Side-chain swaps in a nanobody against a HigB family toxin

The target was a type II toxin-antitoxin system HigB family toxin from Spirochaetota.

Target sequence: MLMNLMNEAKMLKETKRYSAVKKDLDVFRAKLKKCKATCFQEFKEDFPSADQVGNKTIAVCIDIRGNNYRLIIENFYALQRTYFVKFMNHKDYDRKYRS

Starting nanobody, numbered sequentially along the chain: QVQLVESGGGLVQAGGSLRLSCAASGYTLNNAAVGWFRQAPGKEREGVAAMSSLLDVSLYADSVKGRFTISRDKGKNTVYLQMDSLKPEDTATYYCAAALSKDSLSGYDQWGQGTQVTVSS

Here is the predicted structure of the unmutated complex.
Amino acid sequence: MLMNLMNEAKMLKETKRYSAVKKDLDVFRAKLKKCKATCFQEFKEDFPSADQVGNKTIAVCIDIRGNNYRLIIENFYALQRTYFVKFMNHKDYDRKYRS
Amino acid sequence: QVQLVESGGGLVQAGGSLRLSCAASGYTLNNAAVGWFRQAPGKEREGVAAMSSLLDVSLYADSVKGRFTISRDKGKNTVYLQMDSLKPEDTATYYCAAALSKDSLSGYDQWGQGTQVTVSS
């Protein structure tokens, strides 16, 4: 069973101001459609930059365009669902989640 | 220490309803990712419903969508699964789970002992 991005339209709407990363996000979408991960460890095999976000969540952060941007998603492995949460530059991410 | 205890299971006729409860102790479930899972004999454990920790959304397996509702009562530190229009194929042991540690590689690192739901035809 493959991971399914449930609110893709929200992601596209919120990221359209970042036209320079459109190809990078298309690569993410294509990789996610092939992803069969059932846990974070398996997910990280497909997405090596993945890290878990915050304390006591199933949220995952993925680097987009190197370390310039962070894509935040929630993976529900047992349901094979992925939800887009937020897209932000690394400074905003570090301020919100690393401090 | 953290414990999750399910309750509310039992025997019910097809078309009936049950409400499962998952009470947490030793930790608050506020803003934790929580979910319900089930396992029938001879089958793999499957996800049934989940609540987001970062979004105000609930997710459901296709087989239960429209019939089951996950909810949370922060004052009672309890998560619920309302199960309506029950079918014999819903018969399983139901487990609640929470993602309480950011170091967990599986996402859900706390699990209850389970409560049995049996739906007779």

All structures and effects were computed, and none was measured in an experiment.

The first variant, Asn31His/Ser52Tyr/Leu100Asn, altered the starting template in all three CDR loops. Binder Ser52 (CDR2) had hydrogen-bonded to target Glu74, while Asn31 (CDR1) and Leu100 (CDR3) grazed target Lys56, the leucine also reaching Asn55. Of the two designs, the template was the better predicted binder. The variant could not be placed reliably. A tyrosine may have been too large for the serine's space, though the other swaps could have contributed.

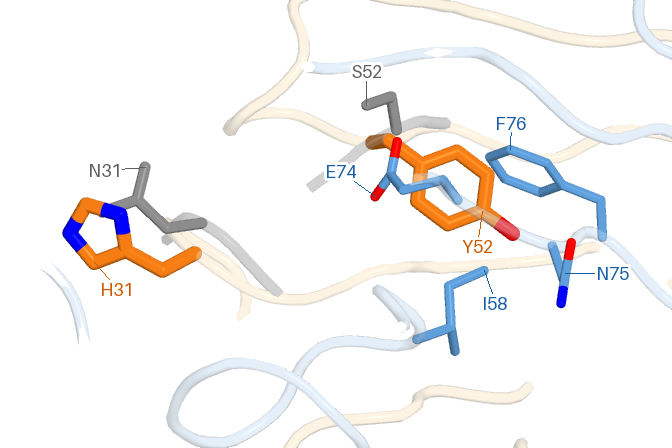
Ser52Tyr and Asn31His overlaid on the template's pose near target Ile58, Glu74 and Phe76, with old side chains gray, new ones orange and target residues blue. Only one of the repeated predictions is pictured each time, with dashes for its possible hydrogen bonds; some don't hold up in repeat predictions, and the text doesn't count them.

In Met51Phe/Lys102Ala, the binder's methionine (CDR2) had brushed target Phe76, and its lysine (CDR3) had rested on target Gly54 and Asn55. The model suggested that the pair hindered recognition. No dependable pose emerged, so lost lysine packing could not be distinguished from crowding by the new ring.

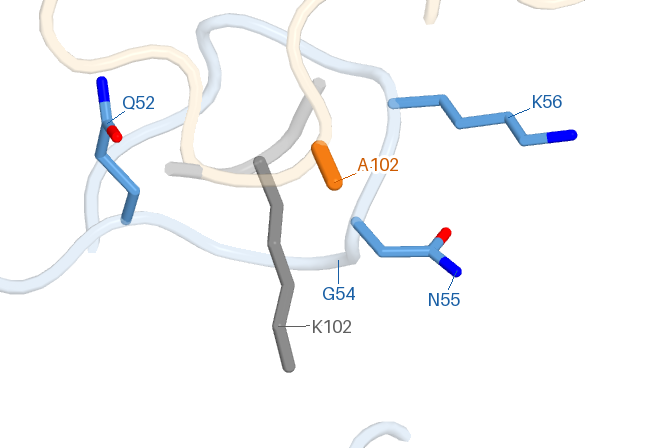
Lys102Ala beside target Gly54 and Asn55.

Ser53Ala/Ser106Phe replaced two binder serines. Ser53 (CDR2) had bonded to target Glu74 through backbone and side chain, and Ser106 (CDR3) had lain lightly against target Cys39, Phe40 and Tyr77. With these swaps in place, the binder was predicted to outperform the template by a wide margin, and it became the new template. Ala53 kept the backbone bond, Phe106 packed on target Ala78, and binder Leu105 left target Gln41. Burying the ring plausibly outweighed the lost hydroxyl bond, but neither swap was tested alone.

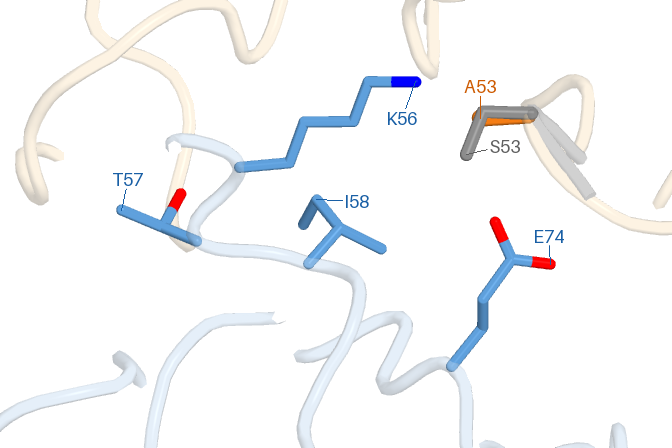
Ser53Ala with target Ile58 and Glu74.

Ser101Arg/Asp103Ser/Tyr108Ala lay within CDR3. The backbone of Ser101 had bonded to target Gln52, and Tyr108 had covered target Ile58. Asp103 had packed on target Cys39, Phe40 and Thr57 while bonding to the backbone of Phe40 and Gln41. Were these swaps adopted, the template would be expected to remain much the better binder. Arg101 only skimmed target Asn55, and Ser103 and Ala108 held no lasting contact, so the loop had probably lost both polar and hydrophobic anchors.

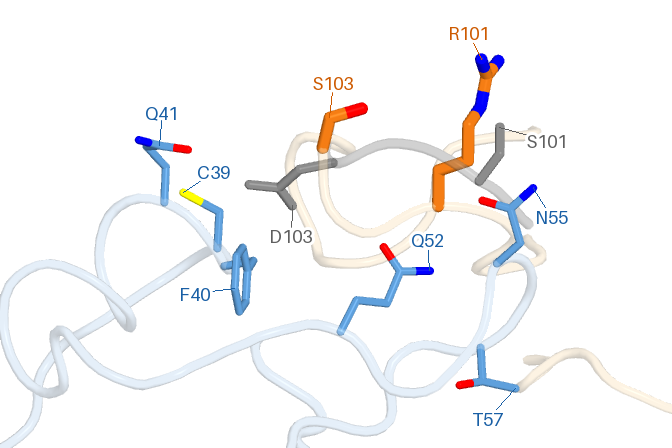
Asp103Ser and Ser101Arg near target Phe40, Gln41, Gln52 and Asn55.

Ala99Leu/Phe106Thr/Tyr108Leu changed CDR3 residues that had packed on target Ile58 (Ala99 and Tyr108) and Ala78 (Phe106). The predicted effect on binding was detrimental. Leu99 reached target Phe76 and binder Ser101 gained bonds to the backbone of target Thr57, but Thr106 and Leu108 made no stable contact. The gains apparently did not repay the loss of the aromatic rings.

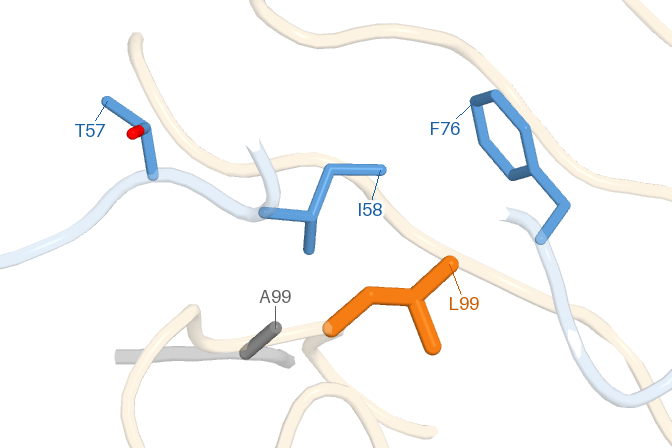
Ala99Leu among target Thr57, Ile58 and Phe76.

In Ala32His/Ser101Gly/Leu105Pro, binder Ala32 (CDR1) and Leu105 (CDR3) had lacked a steady partner, and the backbone of Ser101 had bonded to target Gln52. Neither design was clearly the better predicted binder, and the template was kept. His32 grazed target Lys56, Pro105 grazed target Thr38, and Gly101 retained the bond, which needed no side chain. The interface had seemingly changed too little to matter.

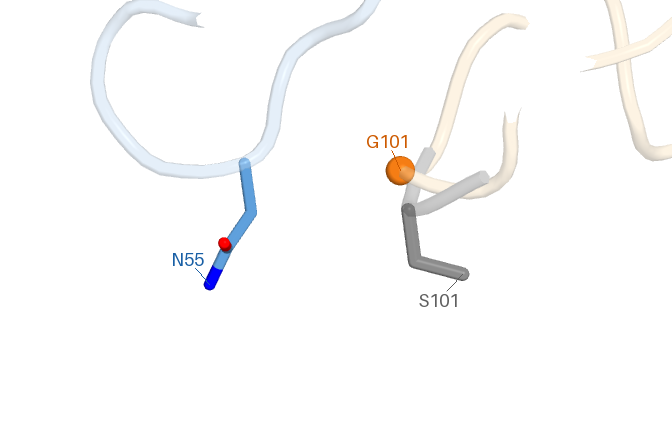
Ser101Gly next to target Asn55.

Ser52Lys/Leu55Gln/Leu59Arg fell in CDR2, where Ser52 had bonded to target Glu74. Leu55 had packed on target Tyr83 and Val85, and Leu59 on target Phe76, Arg81 and Tyr83. The model indicated that the swaps severely hindered recognition. The binder's position became uncertain. Lysine might have complemented Glu74 in charge, but it was perhaps too long, and the other swaps brought polar groups onto a largely hydrophobic strand surface, including a positive charge near Arg81.

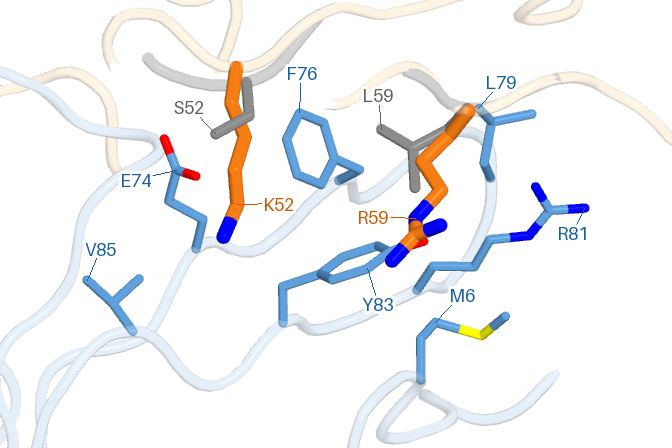
Leu59Arg and Ser52Lys superimposed on the template's pose, with target Glu74, Phe76, Arg81 and Tyr83.

Phe106Tyr/Gly107Phe/Tyr108Phe spanned consecutive CDR3 residues. The outer ones had packed on target Ala78 and Ile58, and the backbone of Gly107 had bonded to target Thr57. With these swaps, the binder was predicted to fall far short of the template. It had no well-defined pose. Replacing glycine was the most drastic change and the likeliest cause, since a close backbone approach leaves little room for a ring.

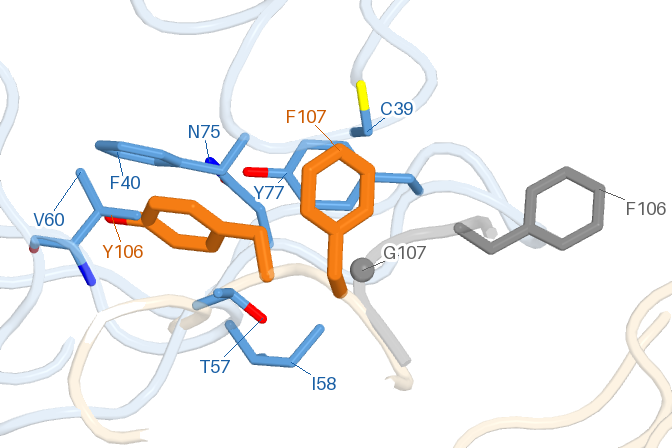
Phe106Tyr and Gly107Phe laid onto the template's pose near target Phe40, Thr57, Ile58 and Tyr77.

Leu55His/Asp103Trp replaced the CDR2 leucine lying on target Tyr83 and Val85 and the CDR3 aspartate bonded to the backbone of target Phe40 and Gln41. If the pair went ahead, the template would be expected to bind far better. His55 only brushed target Lys10, Glu74, Tyr83 and Val85, while Trp103 packed on Gln41 without the hydrogen bonds. Tryptophan cannot accept bonds from backbone amides as a carboxylate can, and this, with the looser CDR2 packing, probably explained the loss.

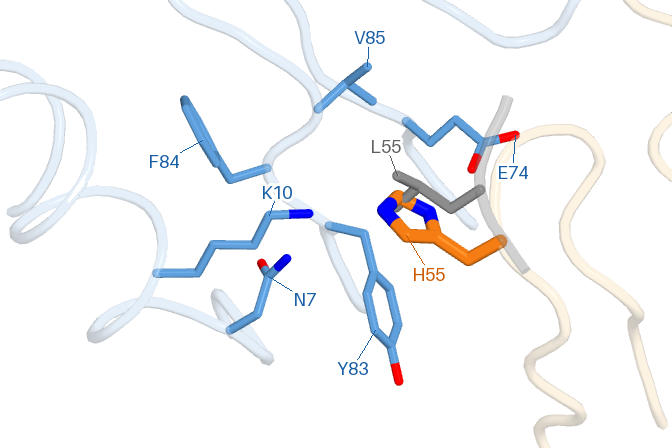
Leu55His beside target Lys10, Glu74, Tyr83 and Val85.

In Leu59Phe/Leu100Tyr, binder Leu59 had sat against target Phe76, Arg81 and Tyr83, and Leu100 had skimmed target Asn55 and Lys56. The computed effect on binding was strongly unfavorable. Yet Phe59 kept its partners and added target Leu79, and Tyr100 touched the same residues as before. The contacts did not explain the result.

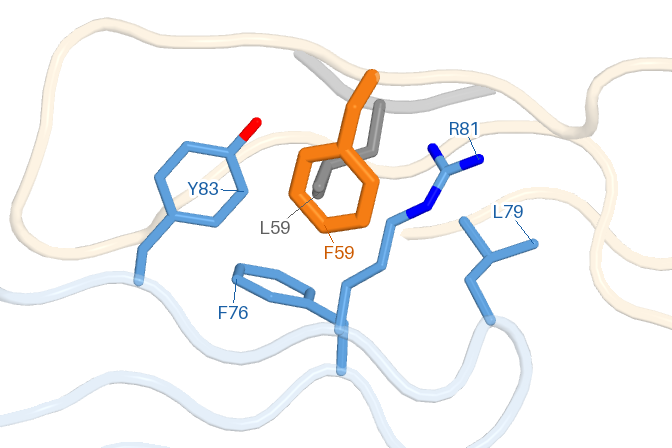
Leu59Phe with target Phe76, Leu79, Arg81 and Tyr83.

Val57Ile/Phe106Tyr slightly enlarged binder residues that had packed on target Tyr83 (from CDR2) and Ala78 (from CDR3), respectively. Neither design emerged as the better predicted binder, so the template stayed. Ile57 remained on Tyr83, and Tyr106 spread over target Thr38, Tyr77 and Ala78. Both swaps preserved the character of the side chain, which was probably why they were tolerated.

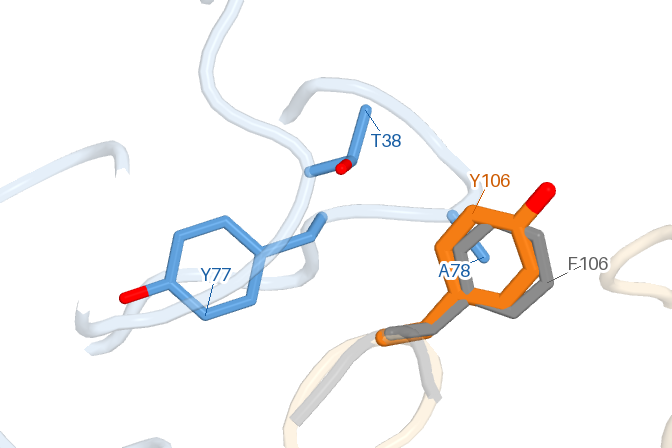
Phe106Tyr against target Thr38, Tyr77 and Ala78.

Leu100Val/Phe106Ala shortened CDR3 side chains that had grazed target Asn55 and Lys56 and packed on target Ala78, respectively. The model suggested that this greatly impaired recognition. Val100 brushed only Asn55, Ala106 scarcely reached target Cys39, and binder Leu105 returned to target Gln41. The result fitted a need for a ring at 106, although every variant that altered Leu100 had also fared worse.

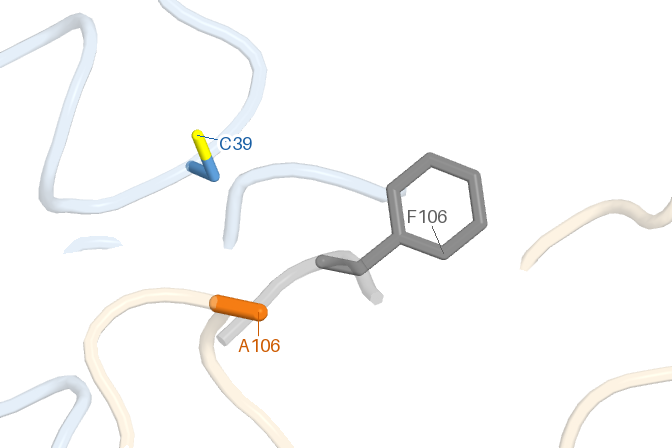
Phe106Ala near target Cys39, with the old binder laid onto the new pose.

In Leu54His/Leu59Tyr/Tyr108Phe, binder Leu54 (CDR2) had packed on target Glu74 and Val85, its backbone bonding to the glutamate. Leu59 had lain on target Phe76, Arg81 and Tyr83, and Tyr108 on target Ile58. With the swaps in place, the binder was predicted to underperform the template badly. No trustworthy pose was obtained. Rings may have fitted the leucine sites poorly, and a role for the lost Tyr108 hydroxyl could not be excluded.

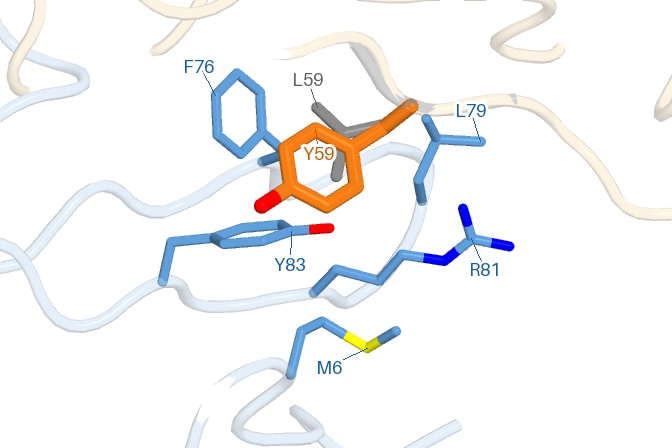
Leu59Tyr overlaid on the template's pose beside target Phe76, Leu79, Arg81 and Tyr83.

Ala32His/Val57Ile/Ser101Gly recombined earlier swaps. Binder Ala32 had lacked a steady contact, Val57 had packed on target Tyr83, and Ser101 had bonded through its backbone to target Gln52. If adopted, these swaps were expected to outperform the template, and the variant replaced it. His32 brushed target Asn55 and Lys56, Ile57 stayed on Tyr83, and binder Phe106 gained packing on target Tyr77. Gly101 kept its bond and added one to the backbone of Asn55, possibly because glycine let the loop settle closer. Each swap had appeared in a neutral variant, however, so none could be credited alone.

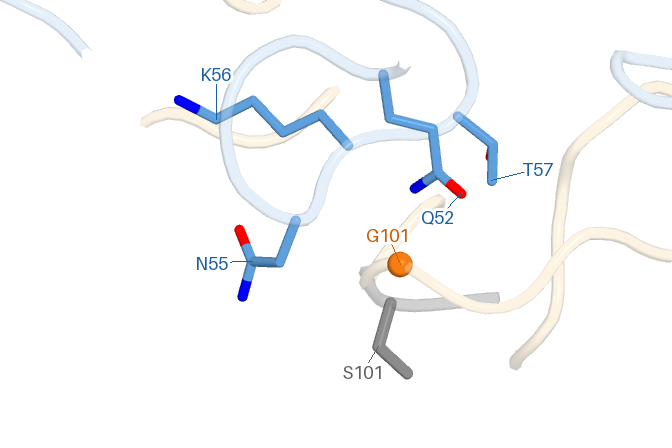
Ser101Gly with target Gln52, Asn55, Lys56 and Thr57.

Ser52Leu/Asp103Leu/Gly107Tyr changed binder residues that had hydrogen-bonded to the target: Ser52 to Glu74, Asp103 to the backbone of Phe40 and Gln41, and Gly107 to Thr57. The predicted effect on binding was very detrimental. The variant found no convincing pose. Leucine side chains cannot form hydrogen bonds, and a ring at 107 probably obstructed the backbone's approach.

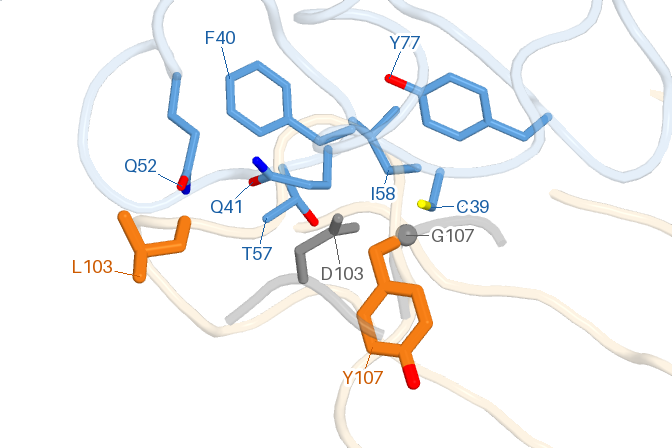
Asp103Leu and Gly107Tyr superimposed on the template's pose near target Phe40, Gln41 and Thr57.

In Phe106Tyr/Tyr108Leu, binder Phe106 had packed on target Tyr77 and Ala78 and made a backbone bond with target Thr38, while Tyr108 had covered target Ile58. Of the two designs, the template was by far the better predicted binder. Tyr106 kept those contacts and also packed on Thr38, but Leu108 lost hold of Ile58, and Gly101 lost its bond to target Gln52. Because Tyr106 had been tolerated earlier, Tyr108Leu was the likelier cause.

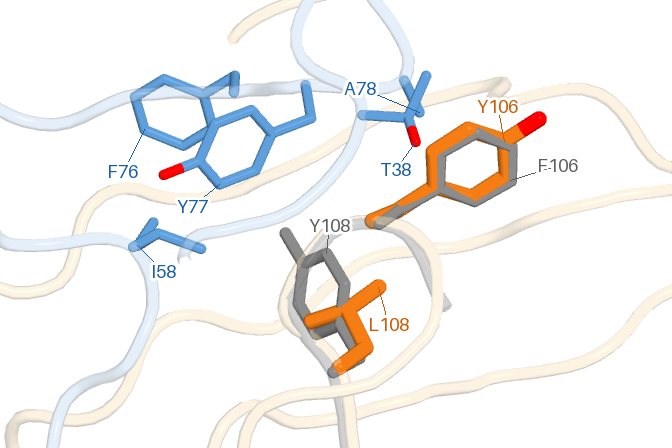
Phe106Tyr and Tyr108Leu with target Thr38, Ile58, Tyr77 and Ala78.

The best design overall carried Ala32His/Ser53Ala/Val57Ile/Ser101Gly/Ser106Phe. It was predicted to bind far better than the starting nanobody, with a confidently modelled interface.

Its sequence: QVQLVESGGGLVQAGGSLRLSCAASGYTLNNHAVGWFRQAPGKEREGVAAMSALLDISLYADSVKGRFTISRDKGKNTVYLQMDSLKPEDTATYYCAAALGKDSLFGYDQWGQGTQVTVSS

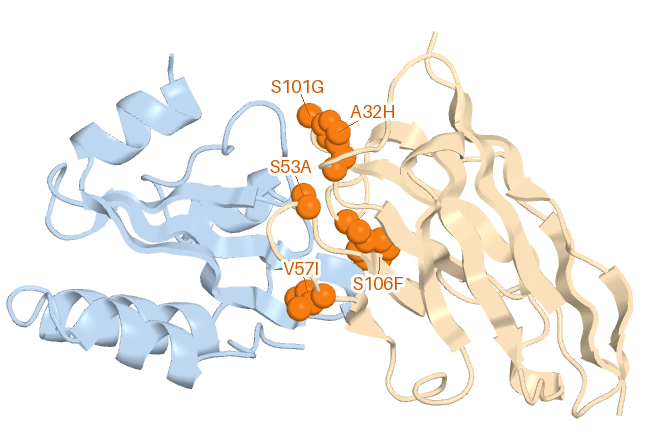
The whole final complex, with the target pale blue, the binder pale orange and side chains that differ from the start as orange spheres.

Although the swaps always came in groups, the predictions favored a consistent pattern. In CDR2, the target's strands suited a small hydrogen-bonding Ser52 at Glu74, backed by the main chain of residues 53 and 54. They also suited aliphatic side chains over Phe76, Tyr83 and Val85: leucine at binder positions 54, 55 and 59, and valine or isoleucine at 57. Framework Phe37 on target Ala78 and the salt bridge from Asp62 to target Arg81 were present but never varied.

In CDR3, the predictions favored Asp103 against the backbone of target Phe40 and Gln41, phenylalanine or tyrosine at 106 by target Tyr77 and Ala78, and Tyr108 on target Ile58. Glycine at 107 and a small residue at 101 suited the backbone bonds to target Thr57, Gln52 and Asn55. The changes to avoid, on these predictions, were bulk at binder positions 52 or 107, polar or aromatic replacements for the CDR2 leucines, and removal of the carboxylate at 103 or the rings at 106 and 108.